User: The target is a bacterial UPF0033 domain-containing protein.

Target sequence: MMSGAPEQTVESLDLKGEVCPYTFVKTKLALEELQSGQVLRVIVDNPGSAANVPRSLHSEGHVVVDVTQLNDTDWAITVKKA

Starting minibinder: SNAQQEAIALFRRMIAEMERLLRENPSLREHERDARKPIAFVRELIRNMEHEEFSPSLIAAIEALLRQELEKLRRAKAAAQQ

This is the structural model for those sequences.
């Protein structure tokens, strides 16, 4: 269970309507705007991105904090920038 | 790096081919607005790549993006020639 730390600033990126490789490229670019240790929450609406984006981020050394399916079509990916 | 410079050259050639298809095929005029977005997006990425190293996985994702967009135009051209 994640700690209830409500004051951490989480940047959001809504990528509903996008598919790989756009979802990966845009997520990576958004991470470039953050500092090490900051958190990005990415919303995707397709299972390919929900599987591939976290895998790609992990392979590049970022910490994938969580991947949660929000409803039948949407996933939230939470990643901490290395 | 040489690999990154080769990728930049490839992306420039792919963009030039997309622009050529749009210029030389009036039947593709309805696709121009949609094609302009990825062209502008990747041009900005190329500009950044001239000054910083992108990971191999990000480079591959950009290439996949361009291949997908170029193939859309080629399919539309083929369909218009029916």
């Amino acid at each position: 269970m994640m700690s209830g730390a409500p004051e951490q600033t989480v940047e959001s990126l809504d990528l509903k309507g996008e598919v790989c490789p756009y979802t990966f490229v845009k997520t990576k670019l958004a991470l470039e705007e953050l500092q090490s240790g900051q958190v990005l929450r990415v919303i995707v609406d397709n299972p390919g991105s929900a599987a591939n984006v976290p895998r790609s981020l992990h392979s590049e050394g970022h910490v994938v904090v969580d991947v949660t399916q929000l409803n039948d079509t949407d996933w939230a990916i939470t990643v901490k920038k290395a | 790096s040489n690999a990154q410079q080769e990728a930049i050259a490839l992306f420039r050639r792919m963009i030039a081919e997309m622009e050529r298809l749009l210029r030389e095929n009036p039947s593709l005029r309805e696709h121009e607005r949609d094609a302009r977005k990825p062209i502008a997006f990747v041009r900005e990425l190329i500009r950044n790549m001239e000054h910083e190293e992108f990971s191999p996985s990000l480079i591959a994702a950009i290439e996949a993006l361009l291949r997908q967009e170029l193939e859309k135009l080629r399919r539309a051209k083929a369909a218009a020639q029916q």

Reply: All structures and binding effects here come from computation rather than measurement.

User: What consequence does the binder edit Leu58→Asp have for binding?

Reply: Binding is predicted to become far weaker. Leu58, on binder helix 3, rests against the target's Phe24, Val25 and Lys28, and with aspartate no reliable complex emerges. Burying a charge among these greasy side chains is probably costly. The starting design stays.

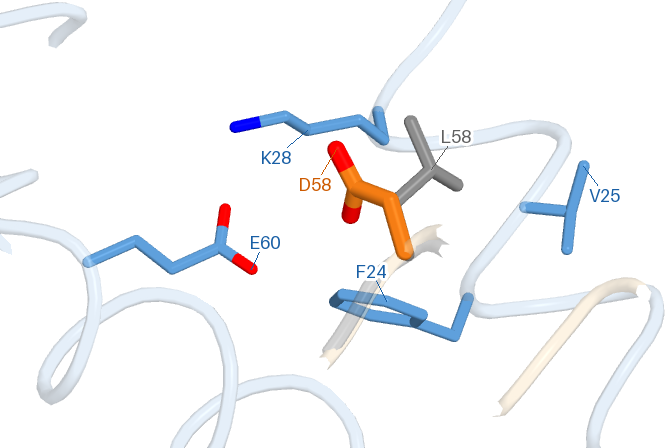
Leu58→Asp laid onto the earlier pose, with the old side chain gray, the new one orange, and target Phe24, Val25, Lys28 and Glu60 blue. The close-ups each come from a single predicted structure, whose polar contacts are dashed; the text counts only contacts that most of the models share.

User: Would you expect Leu45→Ser with Glu69→Met to loosen the binder's hold?

Reply: Yes, the modelled hold loosens greatly, so neither is kept. Leu45 on helix 2 covers target Leu29, while Glu69 on helix 3 hydrogen-bonds to target Tyr22. The mutant has no dependable placement. Serine offers little nonpolar surface and methionine hydrogen-bonds poorly, so either could be responsible.

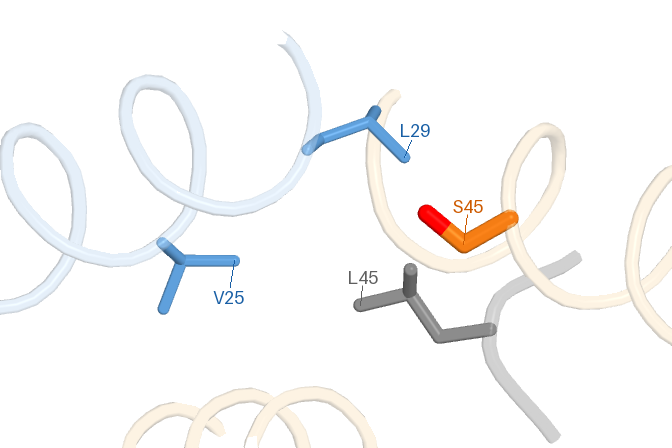
Leu45→Ser beside target Val25 and Leu29.

User: Does Ser55→Arg with Leu65→Tyr make the association less stable?

Reply: Yes, it is predicted to be much less stable. The binder's loop residue Ser55 originally hydrogen-bonds to target Glu60, and Leu65 lies against target Tyr22. Both replacements are bulkier and might crowd the interface, but the mutant's position is too uncertain to tell. Both are dropped.

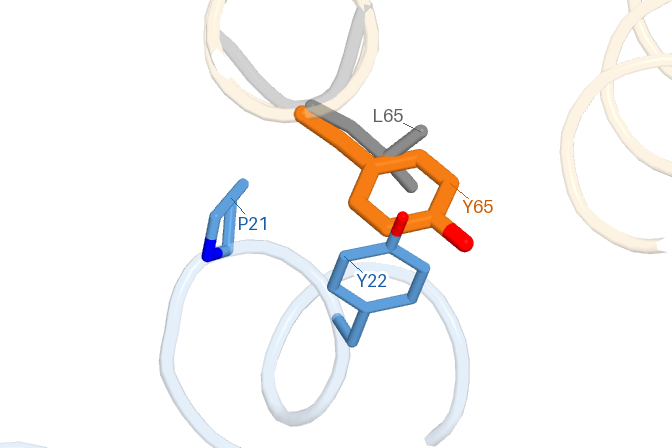
Leu65→Tyr laid onto the earlier pose, near target Pro21 and Tyr22.

User: What does Asn48→Arg do to affinity?

Reply: It raises the predicted affinity. Asn48 on helix 2 has no lasting contact with the target, whereas arginine forms a salt bridge with target Glu33. Its length and positive charge appear to suit that acidic partner. This mutant becomes the best design so far, and Arg48 is carried forward.

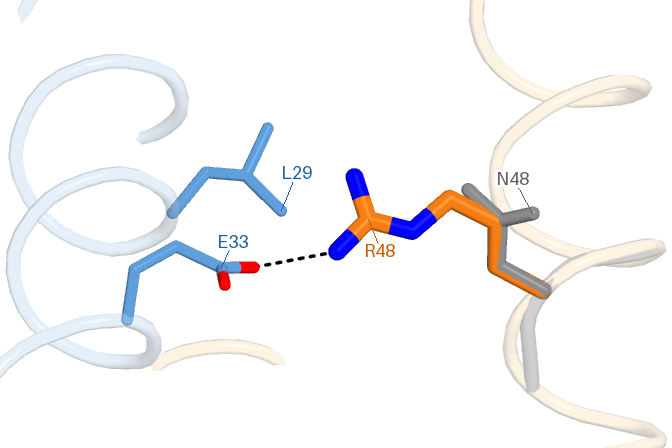
Asn48→Arg near target Leu29 and Glu33, with the old binder laid onto the new pose.

User: What does Leu45→Asn do to binding?

Reply: It weakens computed binding relative to the best design so far. Leucine sits snugly against target Leu29, which asparagine only grazes. This suggests that position 45 needs a nonpolar side chain, consistent with the earlier mutant containing serine. Leu45 stays.

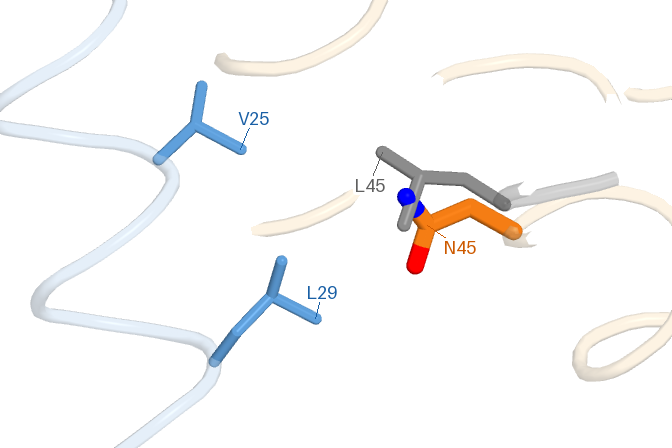
Leu45→Asn beside target Val25 and Leu29.

User: What consequence do Ile46→Val and Ala61→Lys have together?

Reply: Predicted binding becomes far weaker, and both are discarded. Ile46 makes no consistent target contact, while Ala61 on helix 3 touches target Lys28. The mutant cannot be placed reliably. A long, positive side chain could crowd and repel Lys28, although a contribution from valine cannot be excluded.

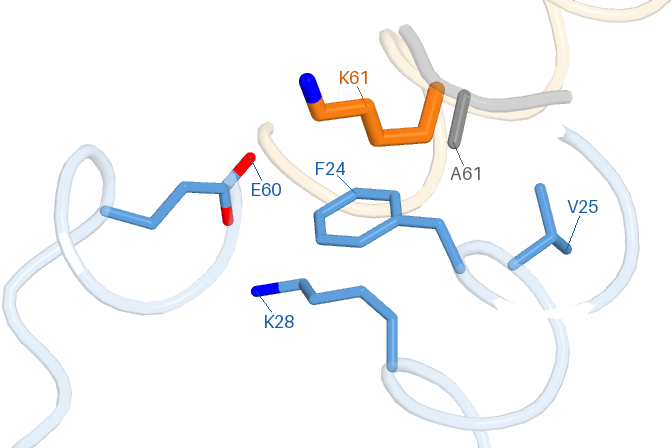
Ala61→Lys among target Phe24, Val25, Lys28 and Glu60.

User: Would you expect Leu65→Ala to loosen the hold?

Reply: Yes, it is expected to loosen. Both side chains touch target Pro21 and Tyr22, so the contact partners alone don't explain the loss. Alanine presumably covers less of those rings. Leu65 is retained.

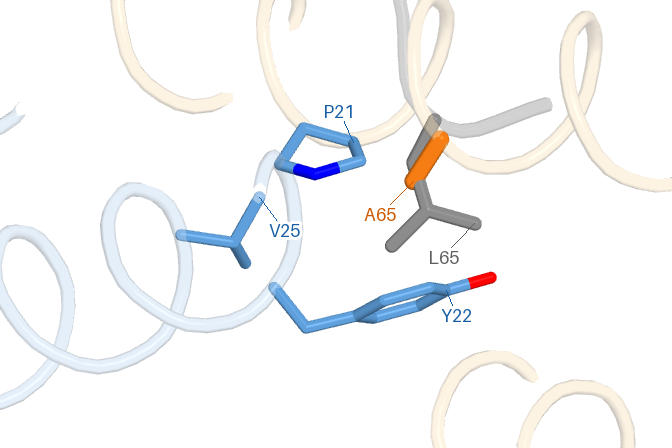
Leu65→Ala with target Pro21, Tyr22 and Val25.

User: Does Ser57→Trp make the association less stable?

Reply: Yes, the modelled association is less stable. Ser57 on helix 3 nestles against target Glu60 and hydrogen-bonds to it. Tryptophan loses that bond and merely brushes target Lys28 and Glu60, so its large ring apparently offers little in exchange at this charged patch. Serine stays.

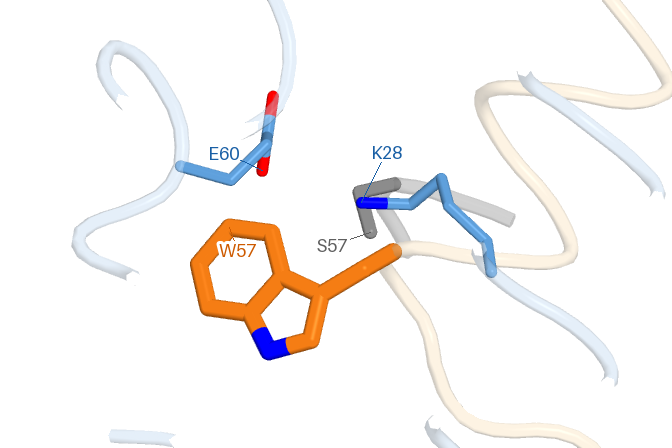
Ser57→Trp near target Lys28 and Glu60.

User: What does Glu69→Asp do to affinity?

Reply: It lowers the computed affinity. Glutamate hydrogen-bonds to target Tyr22, while aspartate keeps no regular contact. The charge is the same, so the likely cause is reach, since aspartate is one carbon shorter. Glu69 remains.

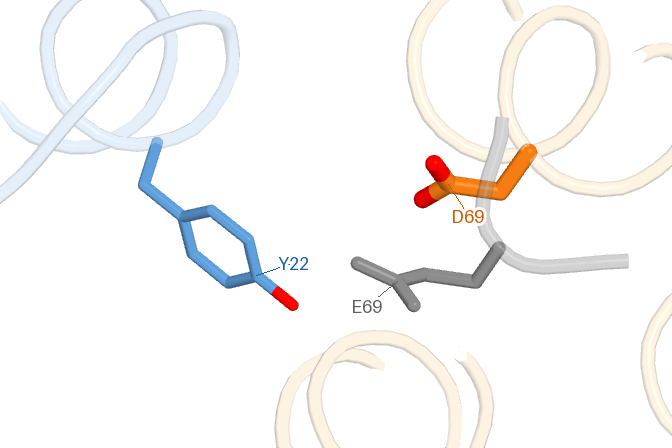
Glu69→Asp beside target Tyr22.

User: What does Ala61→Met combined with Glu69→Asp do to binding?

Reply: It sharply weakens predicted binding, and neither is kept. Beforehand, Ala61 touches target Lys28 and Glu69 bonds to target Tyr22; afterwards, no convincing arrangement appears. Aspartate alone does less damage, which suggests that methionine adds to the loss, perhaps by overfilling a tight space.

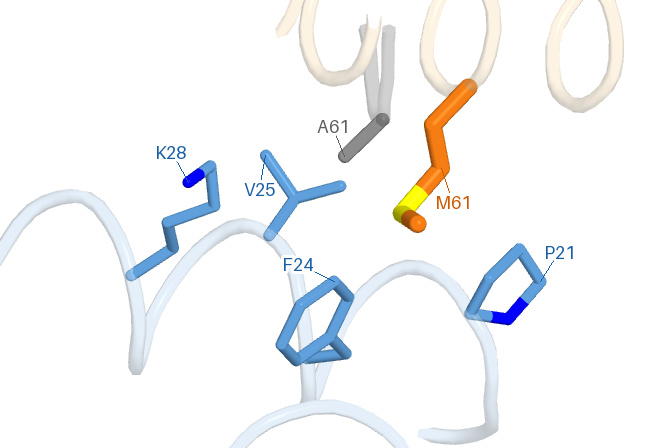
Ala61→Met among target Pro21, Phe24, Val25 and Lys28.

User: What consequence does Leu58→Glu have?

Reply: Modelled binding becomes far weaker. In the best design so far, Leu58 fits against target Lys28, Leu29 and Glu32, and with glutamate the binder finds no well-defined position. As with aspartate, lost hydrophobic packing is a plausible cause, possibly compounded by repulsion from Glu32. Leucine stays.

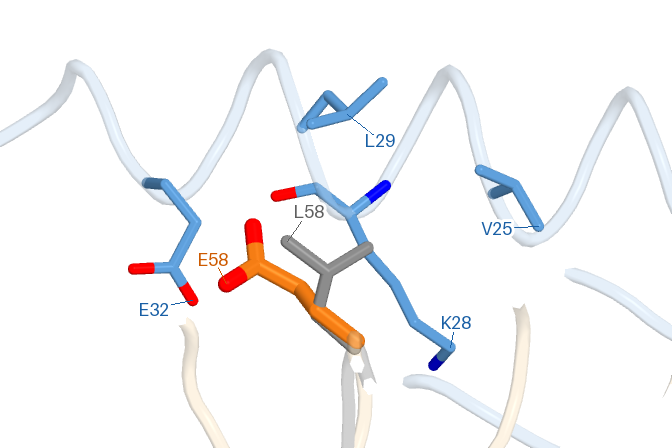
Leu58→Glu laid onto the earlier pose, with target Val25, Lys28, Leu29 and Glu32.

User: Would you expect Pro38→Gly to loosen the hold?

Reply: No, the predicted hold tightens. Either residue only skims target Tyr22, but elsewhere binder Ser57 gains a hydrogen bond to target Lys28. Proline interrupts helical hydrogen bonding, so removing it from helix 2 may let the binder settle differently. Gly38 joins Arg48 in the best design so far.

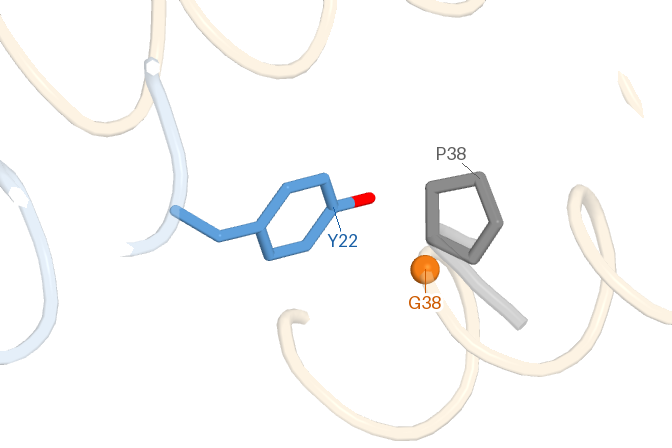
Pro38→Gly near target Tyr22.

User: Does Ala61→Gly make the association less stable?

Reply: No, computed stability is about the same. Alanine now rests on target Phe24, whereas glycine lightly touches target Pro21 and Val25. Binder Ser57 also loses its bond to target Lys28, and binder Gln68 its contact with Pro21. The contacts don't explain why this costs so little. Ala61 is kept.

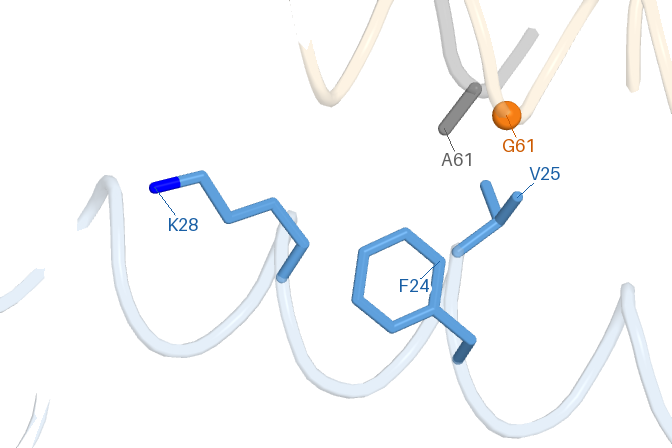
Ala61→Gly with target Phe24, Val25 and Lys28.

User: What do Arg47→Glu and Ala64→Asn together do to affinity?

Reply: They raise the predicted affinity. Neither position 47 on helix 2 nor position 64 on helix 3 consistently touches the target, before or after. The contacts therefore offer no explanation, and neither edit can be credited alone. Both enter the best design so far.

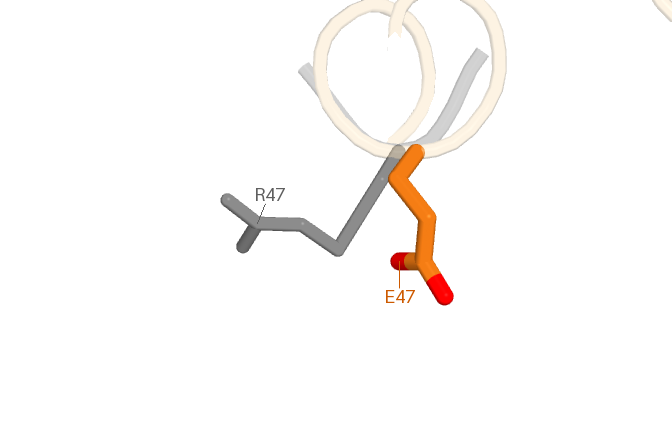
Arg47→Glu, with no target residue close enough to draw.

User: What does Leu58→Asp do to binding in this background?

Reply: It greatly weakens modelled binding. Leucine lies against target Lys28, Leu29 and Glu32. Aspartate forms a salt bridge with Lys28 and still touches the others, but brings its negative charge close to Glu32. Binder Phe41 also loses contact with Leu29, and binder Ser55 loses a hydrogen bond to Glu32. Those costs seem to outweigh both the bridge and the separation of binder Glu52 from the like-charged target Glu33. Leu58 stays.

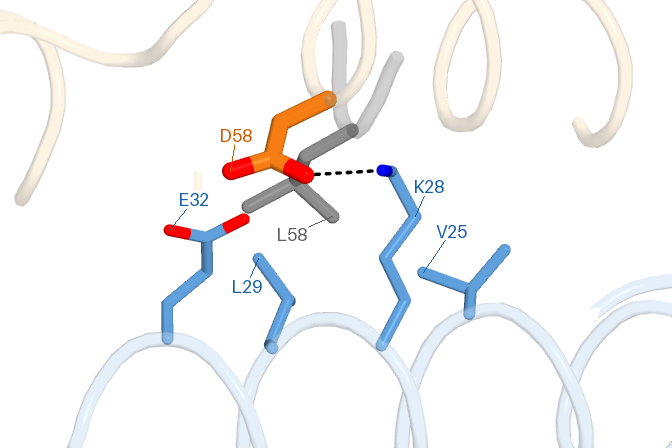
Leu58→Asp among target Val25, Lys28, Leu29 and Glu32.

User: What consequence does Glu50→Gln have?

Reply: Essentially none; predicted binding is about the same. Neither side chain at this helix 2 position engages the target, so its charge probably matters little. The edit is not adopted.

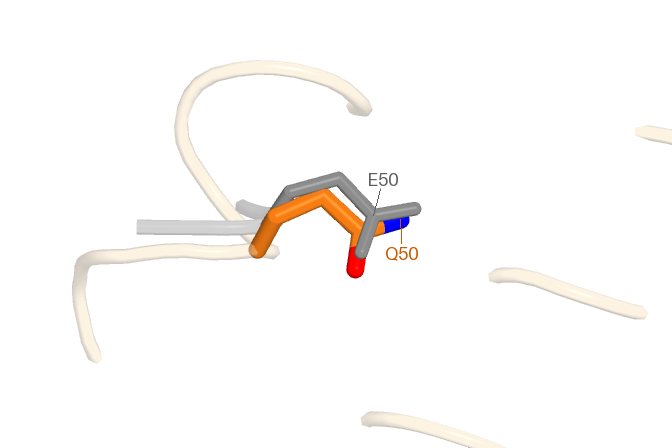
Glu50→Gln, with no target residue near enough to show.

User: Which design is best overall, and what does this target want from a binder?

Reply: The best carries Pro38→Gly, Arg47→Glu, Asn48→Arg and Ala64→Asn. It is predicted to bind far better than the start, with a confidently modelled interface.

Its sequence is: SNAQQEAIALFRRMIAEMERLLRENPSLREHERDARKGIAFVRELIERMEHEEFSPSLIAAIENLLRQELEKLRRAKAAAQQ

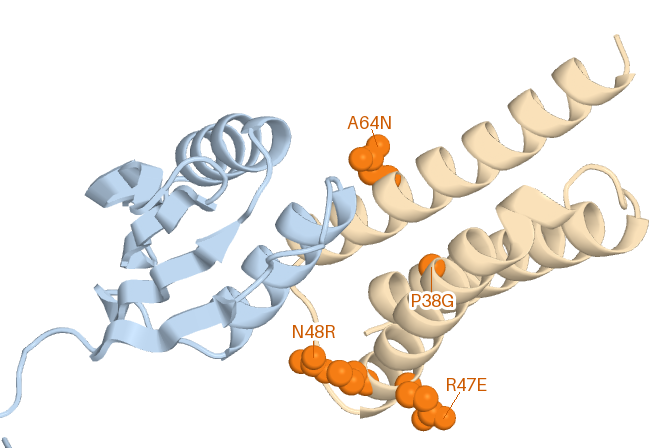
The whole final complex, with the target pale blue, the binder pale orange, and side chains that differ from the start as orange spheres.

The predictions favor a hydrophobic binder face along the target's helical surface from Pro21 to Glu33. Binder Leu58 meets target Lys28, Leu29 and Glu32; Leu45 covers target Leu29; and Leu65 covers target Pro21, Tyr22 and Val25. Binder Phe41 and Phe54 add packing, though no mutant tests them. Position 61, facing target Phe24, appears to suit a small residue.

Around that core, they favor polar side chains of suitable length: Arg48 for target Glu33, Glu69 for target Tyr22, and the compact Ser57 for target Lys28. They also prefer glycine to proline at binder position 38 and, for unclear reasons, Glu47 and Asn64 as a pair.

They disfavor acidic residues at binder position 58, small polar ones at 45, shortened side chains at 65 or 69, tryptophan at 57, and probably bulk at 61.